The binder covers a face of a RelE/ParE family toxin where a strand near the N-terminus runs beside helices, mixing hydrophobic side chains with lysines and arginines. This target belongs to a type II toxin-antitoxin system from the Terrabacteria group, and its sequence may represent a single domain.

Target: MSKFTIKFARSARKEISRLDKTIVTRIFPKIKALTQNPYPVGTRKIQGVKENLWRIRVGNYRIIYNVIEQESIIEIIAVRHRRDAYRY

Starting nanobody: QVQLVESGGGSVQAGGSLRLSCAASGSISSIFDVGWYRQAPGKQRELVAAIFIGGITDYADFVKGRFTISRDNAKNTVYLQMNSLKPEDTAVYYCKASDLWYMPPSSDYGYWGQGTQVTVSS

Modelled complex:
């Protein structure tokens, strides 16, 4: 039973549109799974920001997402290769 | 504002095929994605298929490879190719444009078309 809805931020949409389809196909199931549990094993909270930001790894990629608890929305902020996401 | 017009519905024998079209008019925001829902009499509306950025597709389990969602950006149109149709596929099919997905079945959030009837007879 889904507890959360999914929204892709404009920044994430641009990044995803540039990814190889094989990479996107591997990443999407992890994104969809967040609707069931926004805090799965392996996710880490991003400290030092106002937003409720989290990061999960899929291979060499990081999915950065905002959990907006009161609206039950997961906002996908970024999908970046680990070499471009070292601040997260 | 986004306006959506479905077409391609109709009656077909079991095992047949139909192709539904969802033509968008007006501005398509860079944050909207498109999908198909269906509602049979006495049942809740259910997601059939959606197509997201990057060509990501999501299909309901009951589709079992029988339907294919695709997009033609030049025509601003999303298609649902429906093969191997079964009587259980009989429903009104709606397309939806939205920036939020996996809403509860009762939600009317998003832009919805008027629906197109699909009837599959034995």
């Amino acid at each position: 039973m889904s507890k959360f809805t999914i929204k892709f931020a404009r920044s994430a949409r641009k990044e995803i549109s540039r990814l190889d389809k094989t990479i996107v196909t591997r990443i999407f199931p992890k994104i969809k799974a967040l609707t069931q549990n926004p805090y799965p094993v392996g996710t880490r909270k991003i400290q030092g920001v106002k937003e409720n930001l989290w990061r999960i790894r899929v291979g060499n990629y990081r999915i950065i997402y905002n959990v907006i608890e009161q609206e039950s929305i997961i906002e996908i902020i970024a999908v970046r290769h680990r070499r471009d996401a070292y601040r997260y | 504002q986004v306006q959506l017009v479905e077409s391609g519905g109709g009656s077909v024998q079991a095992g047949g095929s139909l192709r539904l079209s969802c033509a968008a008019s007006g501005s398509i925001s860079s944050i909207f994605d498109v999908g198909w829902y269906r509602q049979a009499p006495g049942k809740q509306r259910e997601l059939v298929a959606a197509i997201f950025i990057g060509g990501i597709t999501d299909y309901a389990d009951f589709v079992k490879g029988r339907f294919t969602i695709s997009r033609d950006n030049a025509k601003n149109t999303v298609y649902l190719q429906m093969n191997s149709l079964k009587p259980e596929d009989t429903a009104v099919y709606y397309c939806k444009a939205s920036d939020l997905w996996y809403m509860p079945p009762s939600s009317d959030y998003g832009y919805w078309g008027q629906g197109t009837q699909v009837t599959v007879s034995s």

Residues are numbered sequentially along each chain, not by an antibody scheme. All structures and outcomes here are computed predictions, untested by experiment. Each variant is made from and compared with the template, the best design so far. Changes are always in the binder.

Problem: What follows from F52→N with Y102→A?

Solution: Predicted affinity decreases sharply, and no reliable pose emerges. In the template, F52 of CDR2 rests on target F28, while Y102 of CDR3 lies against target I6, K32 and T35. Removing both rings probably strips away too much packing surface.

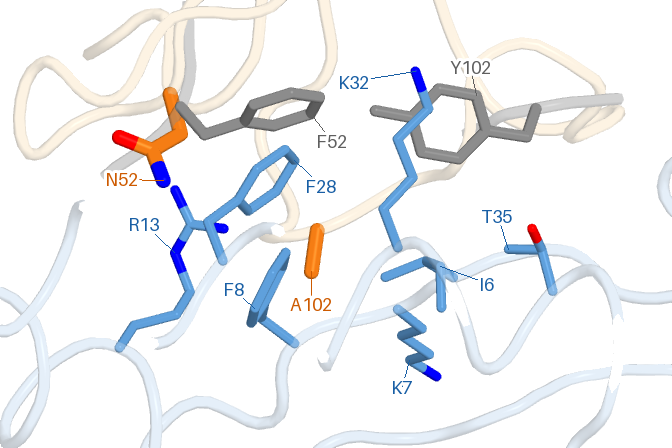
F52→N and Y102→A on the template's pose near target I6, F28, K32 and T35, with old side chains gray, new ones orange and target residues blue. Only one of the repeated predictions is pictured each time, with dashes for its possible hydrogen bonds; the discussion ignores those that don't recur across predictions.

Problem: How do D33→Q and F52→Y fare together?

Solution: They are predicted to weaken binding greatly. The pose differs, and neither new residue holds a steady contact. Glutamine lacks the charge for the salt bridge from D33 in CDR1 to target R13, and tyrosine's hydroxyl may fit poorly beside target F28.

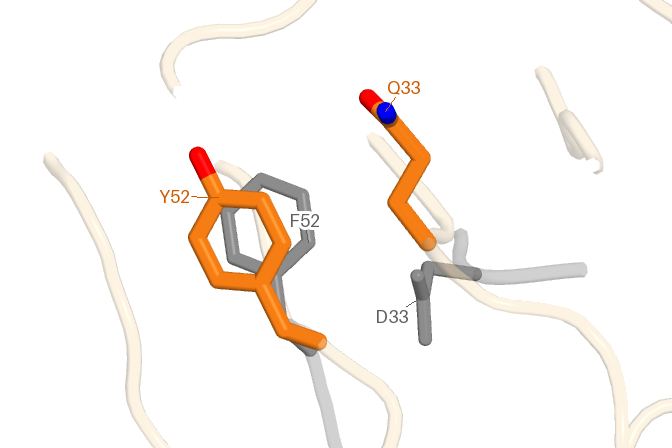
D33→Q and F52→Y, with the old binder overlaid on the new pose and no target residue close enough to draw.

Problem: What about F52→I with Y102→W?

Solution: This variant is far inferior by the score and has no dependable pose. Both positions stay hydrophobic, so shape may matter at target F28 or in the site formed by target I6, K32 and T35.

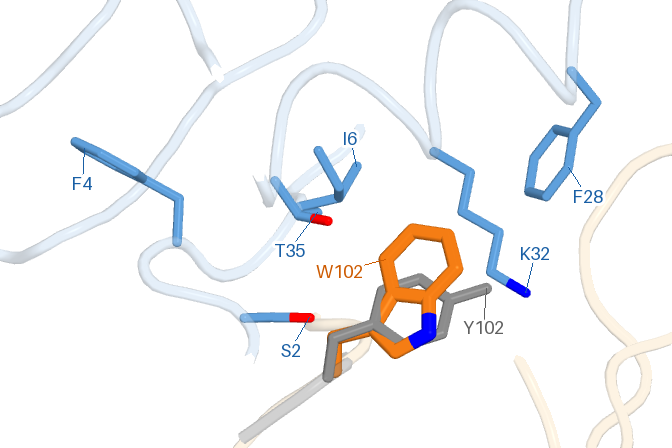
Y102→W near target I6, F28, K32 and T35.

Problem: What does I56→Y do in CDR2?

Solution: It is expected to enhance affinity, and the variant becomes the template. Isoleucine touches target V24 and F28; tyrosine meets T25, F28 and P29, plausibly because its broad ring covers more of the helix. Binder F32 also gains a backbone hydrogen bond to target R13.

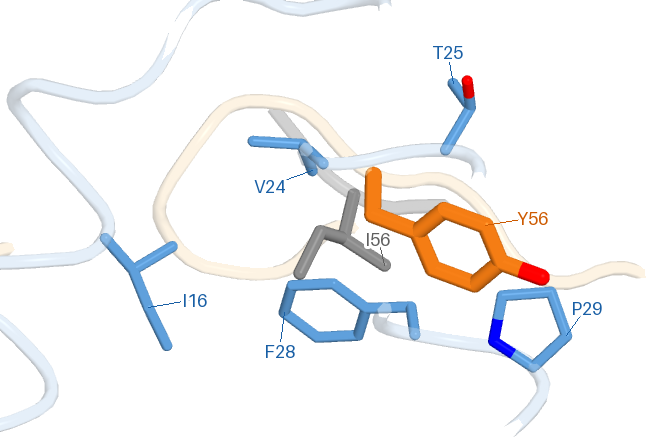
I56→Y near target V24, T25, F28 and P29.

Problem: What is the effect of Y102→N?

Solution: The change is predicted to impair binding severely. Asparagine keeps target T35 and hydrogen-bonds to the backbone of target F4, but gives up I6 and K32. Binder W101 gains packing, while the backbone bonds from binder S30 and F32 to target R13 disappear. A small polar group apparently cannot replace the ring.

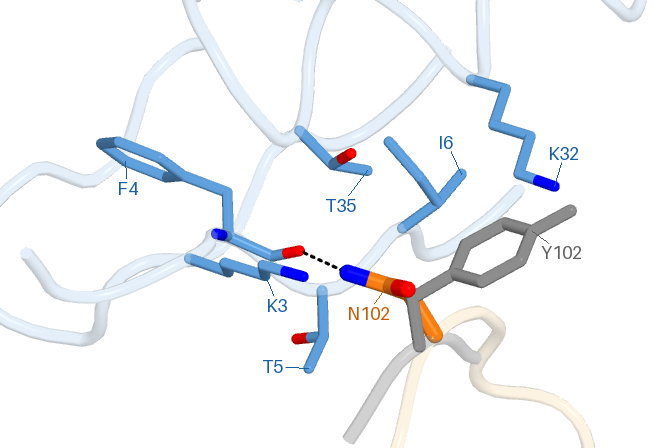
Y102→N near target F4, I6, K32 and T35.

Problem: How does F52→S fare?

Solution: Predicted affinity falls steeply, with no trustworthy pose. This lone change suggests that the ring against target F28 is an anchor, consistent with the other replacements tried here.

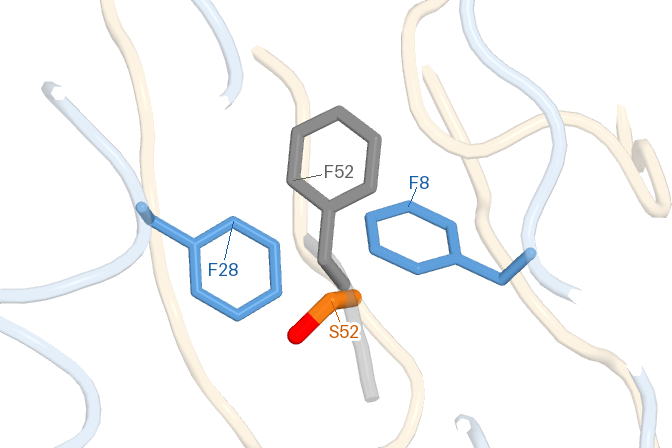
F52→S on the template's pose near target F8 and F28.

Problem: What happens with L100→I in CDR3?

Solution: It is expected to reduce affinity greatly. Leucine packs against target K7 and I73, whereas isoleucine retains only K7. The pose shifts, and CDR1 loses contacts with target R10 and R13 as CDR3 gains others. Branching nearer the backbone may spoil the fit.

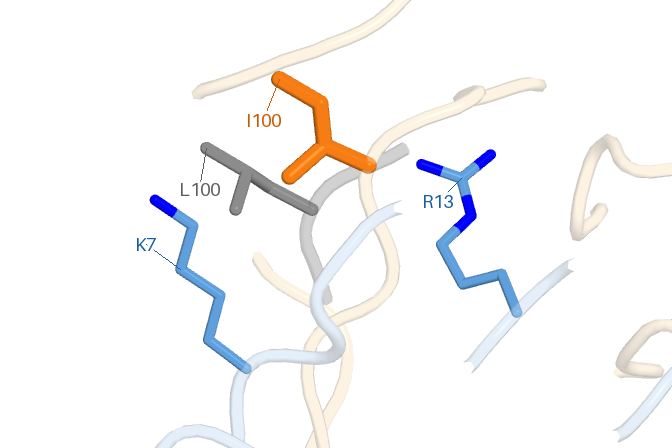
L100→I near target K7 and R13, with the old binder overlaid on the new pose.

Problem: What does D99→G do in CDR3?

Solution: Predicted affinity decreases. Aspartate only grazes target I6, K7 and F8, and glycine is similarly peripheral, so direct contacts explain little. CDR1 loses contacts with target R10 and R13, perhaps through added loop flexibility or the loss of negative charge near a basic surface.

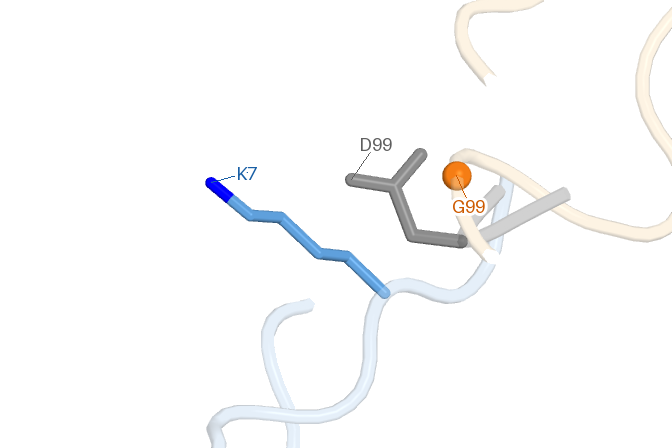
D99→G near target K7.

Problem: How do I31→Y and D33→K fare in CDR1?

Solution: The pair is predicted to weaken binding. I31's packing on target R10 and D33's salt bridge to target R13 vanish, and neither replacement makes steady contact. The pose shifts, bringing binder F32 against target F8 and F28. Lysine may be repelled by R13, though tyrosine could also contribute.

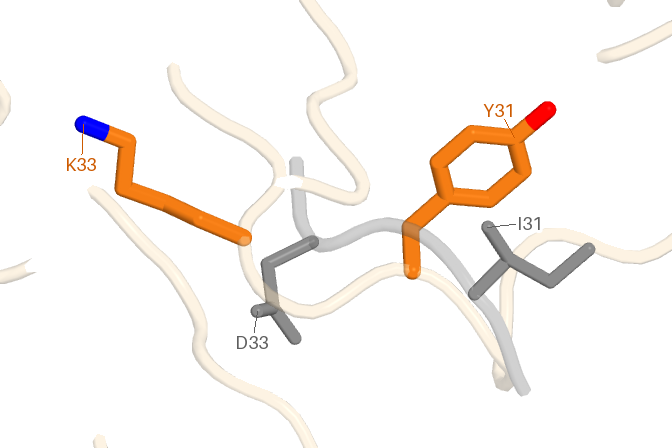
I31→Y and D33→K, with the old binder overlaid on the new pose and no target residue close enough to draw.

Problem: What comes of S30→T with L100→P?

Solution: By the score it is far inferior, and its pose is uncertain. In the template, S30 of CDR1 makes a backbone hydrogen bond with target R13. Proline removes leucine's reach toward target I73 and could distort the backbone next to binder W101, which pairs with the target strand at I6.

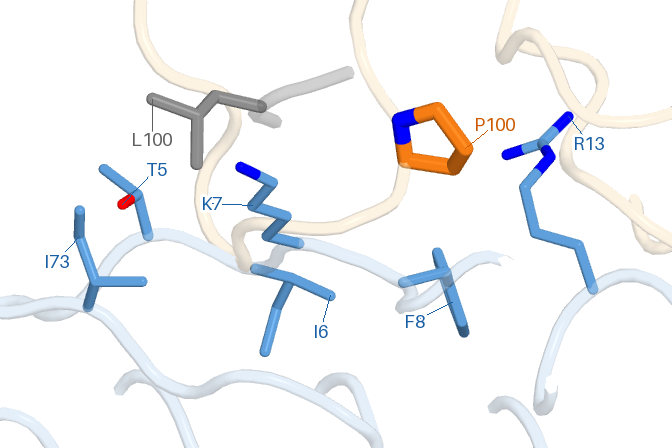
L100→P on the template's pose near target I6, K7 and I73.

Problem: What follows from G55→N in CDR2 with M103→T in CDR3?

Solution: Together they are predicted to improve binding, and both enter the template. Glycine scarcely reaches target K21, whereas N55 forms a backbone hydrogen bond with it. Threonine preserves methionine's packing on target T5. Binder Y56 adds target V24 and binder L100 adds T5, although binder F32 loses its bond to R13. Neither change can be credited alone.

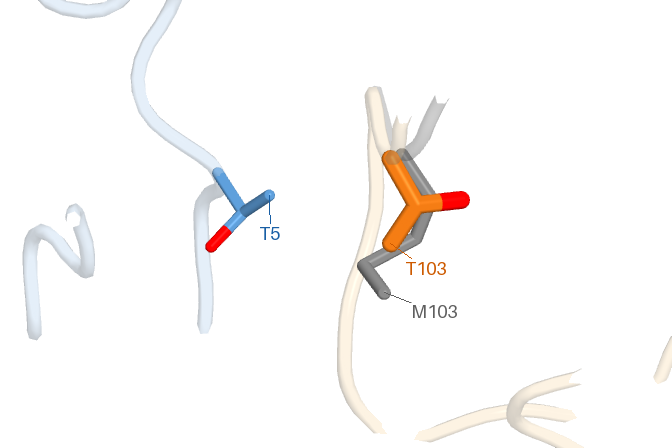
M103→T beside target T5.

Problem: How do I53→T and Y56→E fare in CDR2?

Solution: A large drop in affinity is predicted, with no reliable pose. I53 sits against target F8, R13 and I16, and Y56 spans target V24, T25, F28 and P29. Polar replacements probably suit these largely hydrophobic patches poorly.

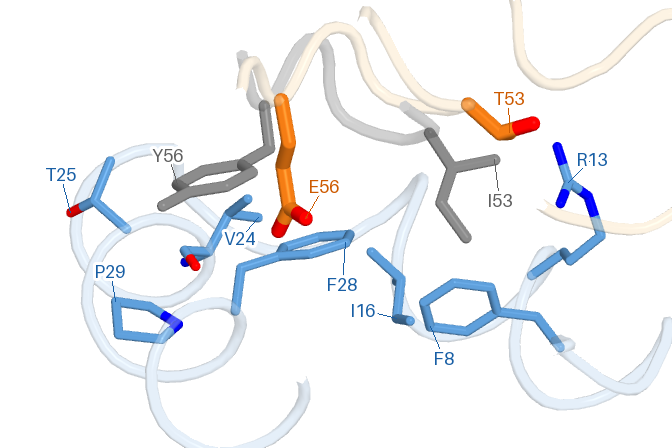
I53→T and Y56→E on the template's pose near target F8, I16, V24, F28 and P29.

Problem: What about S29→D in CDR1 with L100→D?

Solution: These are expected to reduce affinity sharply, and the pose is unresolved. S29 only brushes target R10, but L100 packs on target T5, K7 and I73. Even beside a lysine, negative charge may be a poor trade for that packing.

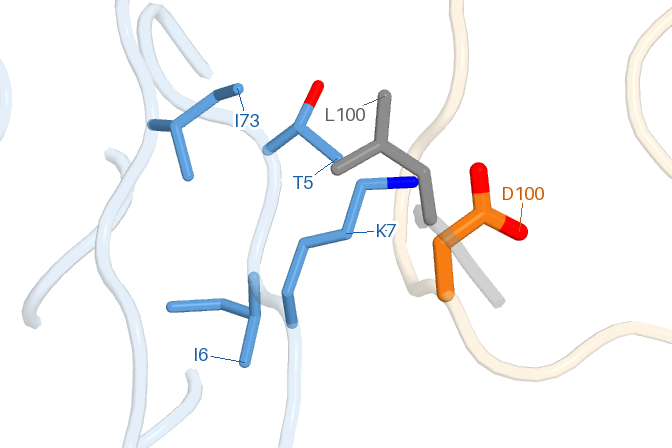
L100→D near target T5, K7 and I73.

Problem: What is the effect of S29→Y with Y56→D?

Solution: Predicted affinity decreases greatly, and no convincing pose is found. Short, charged aspartate is unlikely to cover target F28 and P29 as Y56 does, though added bulk near target R10 could also interfere.

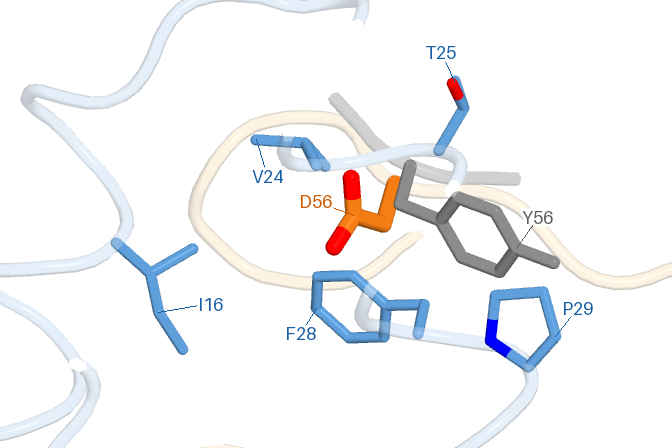
Y56→D on the template's pose near target V24, T25, F28 and P29.

Problem: How do N55→S and L100→F fare?

Solution: They are predicted to impair binding substantially. Serine loses the bond to target K21, and phenylalanine keeps target T5 and K7 but misses I73, as isoleucine did. Binder D99 gains a backbone pairing with target F8, while binder S30 loses its bond to target R10.

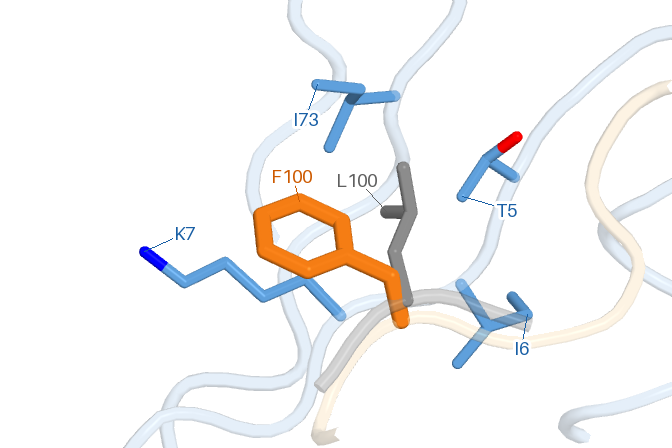
L100→F near target T5, K7 and I73.

Problem: What comes of Y56→K with L100→V?

Solution: The variant is much inferior by the score, without a dependable pose. Lysine puts charge where a ring covered target F28 and P29, and valine may be too short to reach target I73.

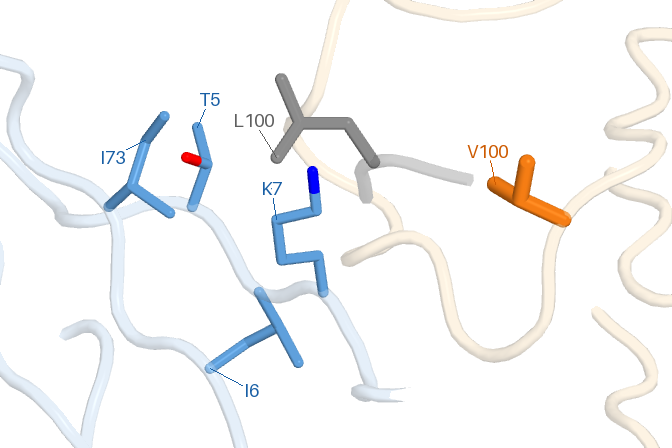
L100→V on the template's pose near target T5, K7 and I73.

Problem: What does I31→V do?

Solution: Predicted affinity is essentially unchanged, and the template stays. Isoleucine packs on target R10 and R13 and makes a backbone bond with R13; valine only skims R13, and binder S30 loses its bond to R10. These exposed contacts may contribute little.

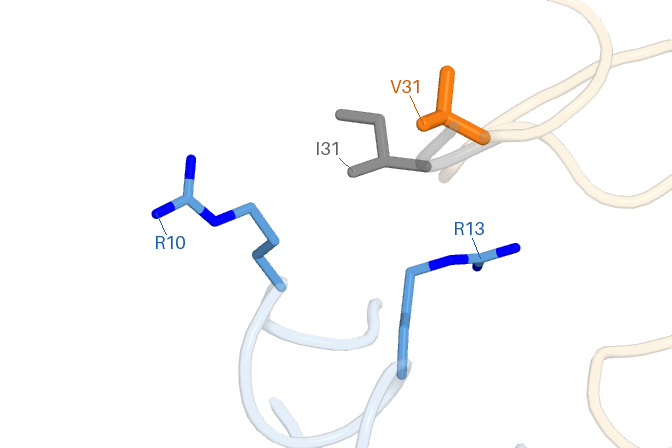
I31→V near target R10 and R13.

The best design carries I56→Y, G55→N and M103→T. It is predicted to bind more strongly than the start, and its interface is modelled with confidence.

Final nanobody: QVQLVESGGGSVQAGGSLRLSCAASGSISSIFDVGWYRQAPGKQRELVAAIFIGNYTDYADFVKGRFTISRDNAKNTVYLQMNSLKPEDTAVYYCKASDLWYTPPSSDYGYWGQGTQVTVSS

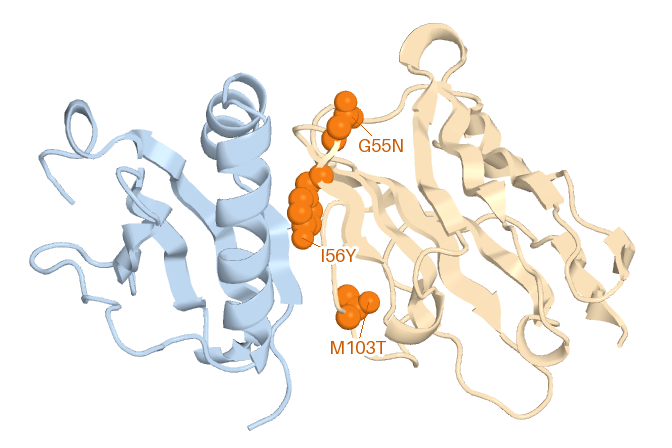
The final complex, with the target pale blue, the binder pale orange and side chains that differ from the start as orange spheres.

The predictions favor closely fitted hydrophobic groups: binder F52 on target F28, Y56 along the helix from target V24 to P29, L100 reaching target I73, and Y102 against target I6, K32 and T35. Single changes support each of these choices. Binder I53 adds packing on target F8 and I16, and W101 pairs backbones with target I6.

Around this core, the favored design places binder D33, D58 and D99 in salt bridges with target R13, K32 and K7, respectively. N55 bonds to target K21 and T103 rests on target T5, a combination tested only together. Binder position 31 tolerates valine.

The predictions argue against losing the rings at binder positions 52 and 102, exchanging L100 even for a similar side chain, or putting glycine at 99. Charge at 56 or 100 and loss of the acid at 33 also look unfavorable, though each is seen only alongside another change.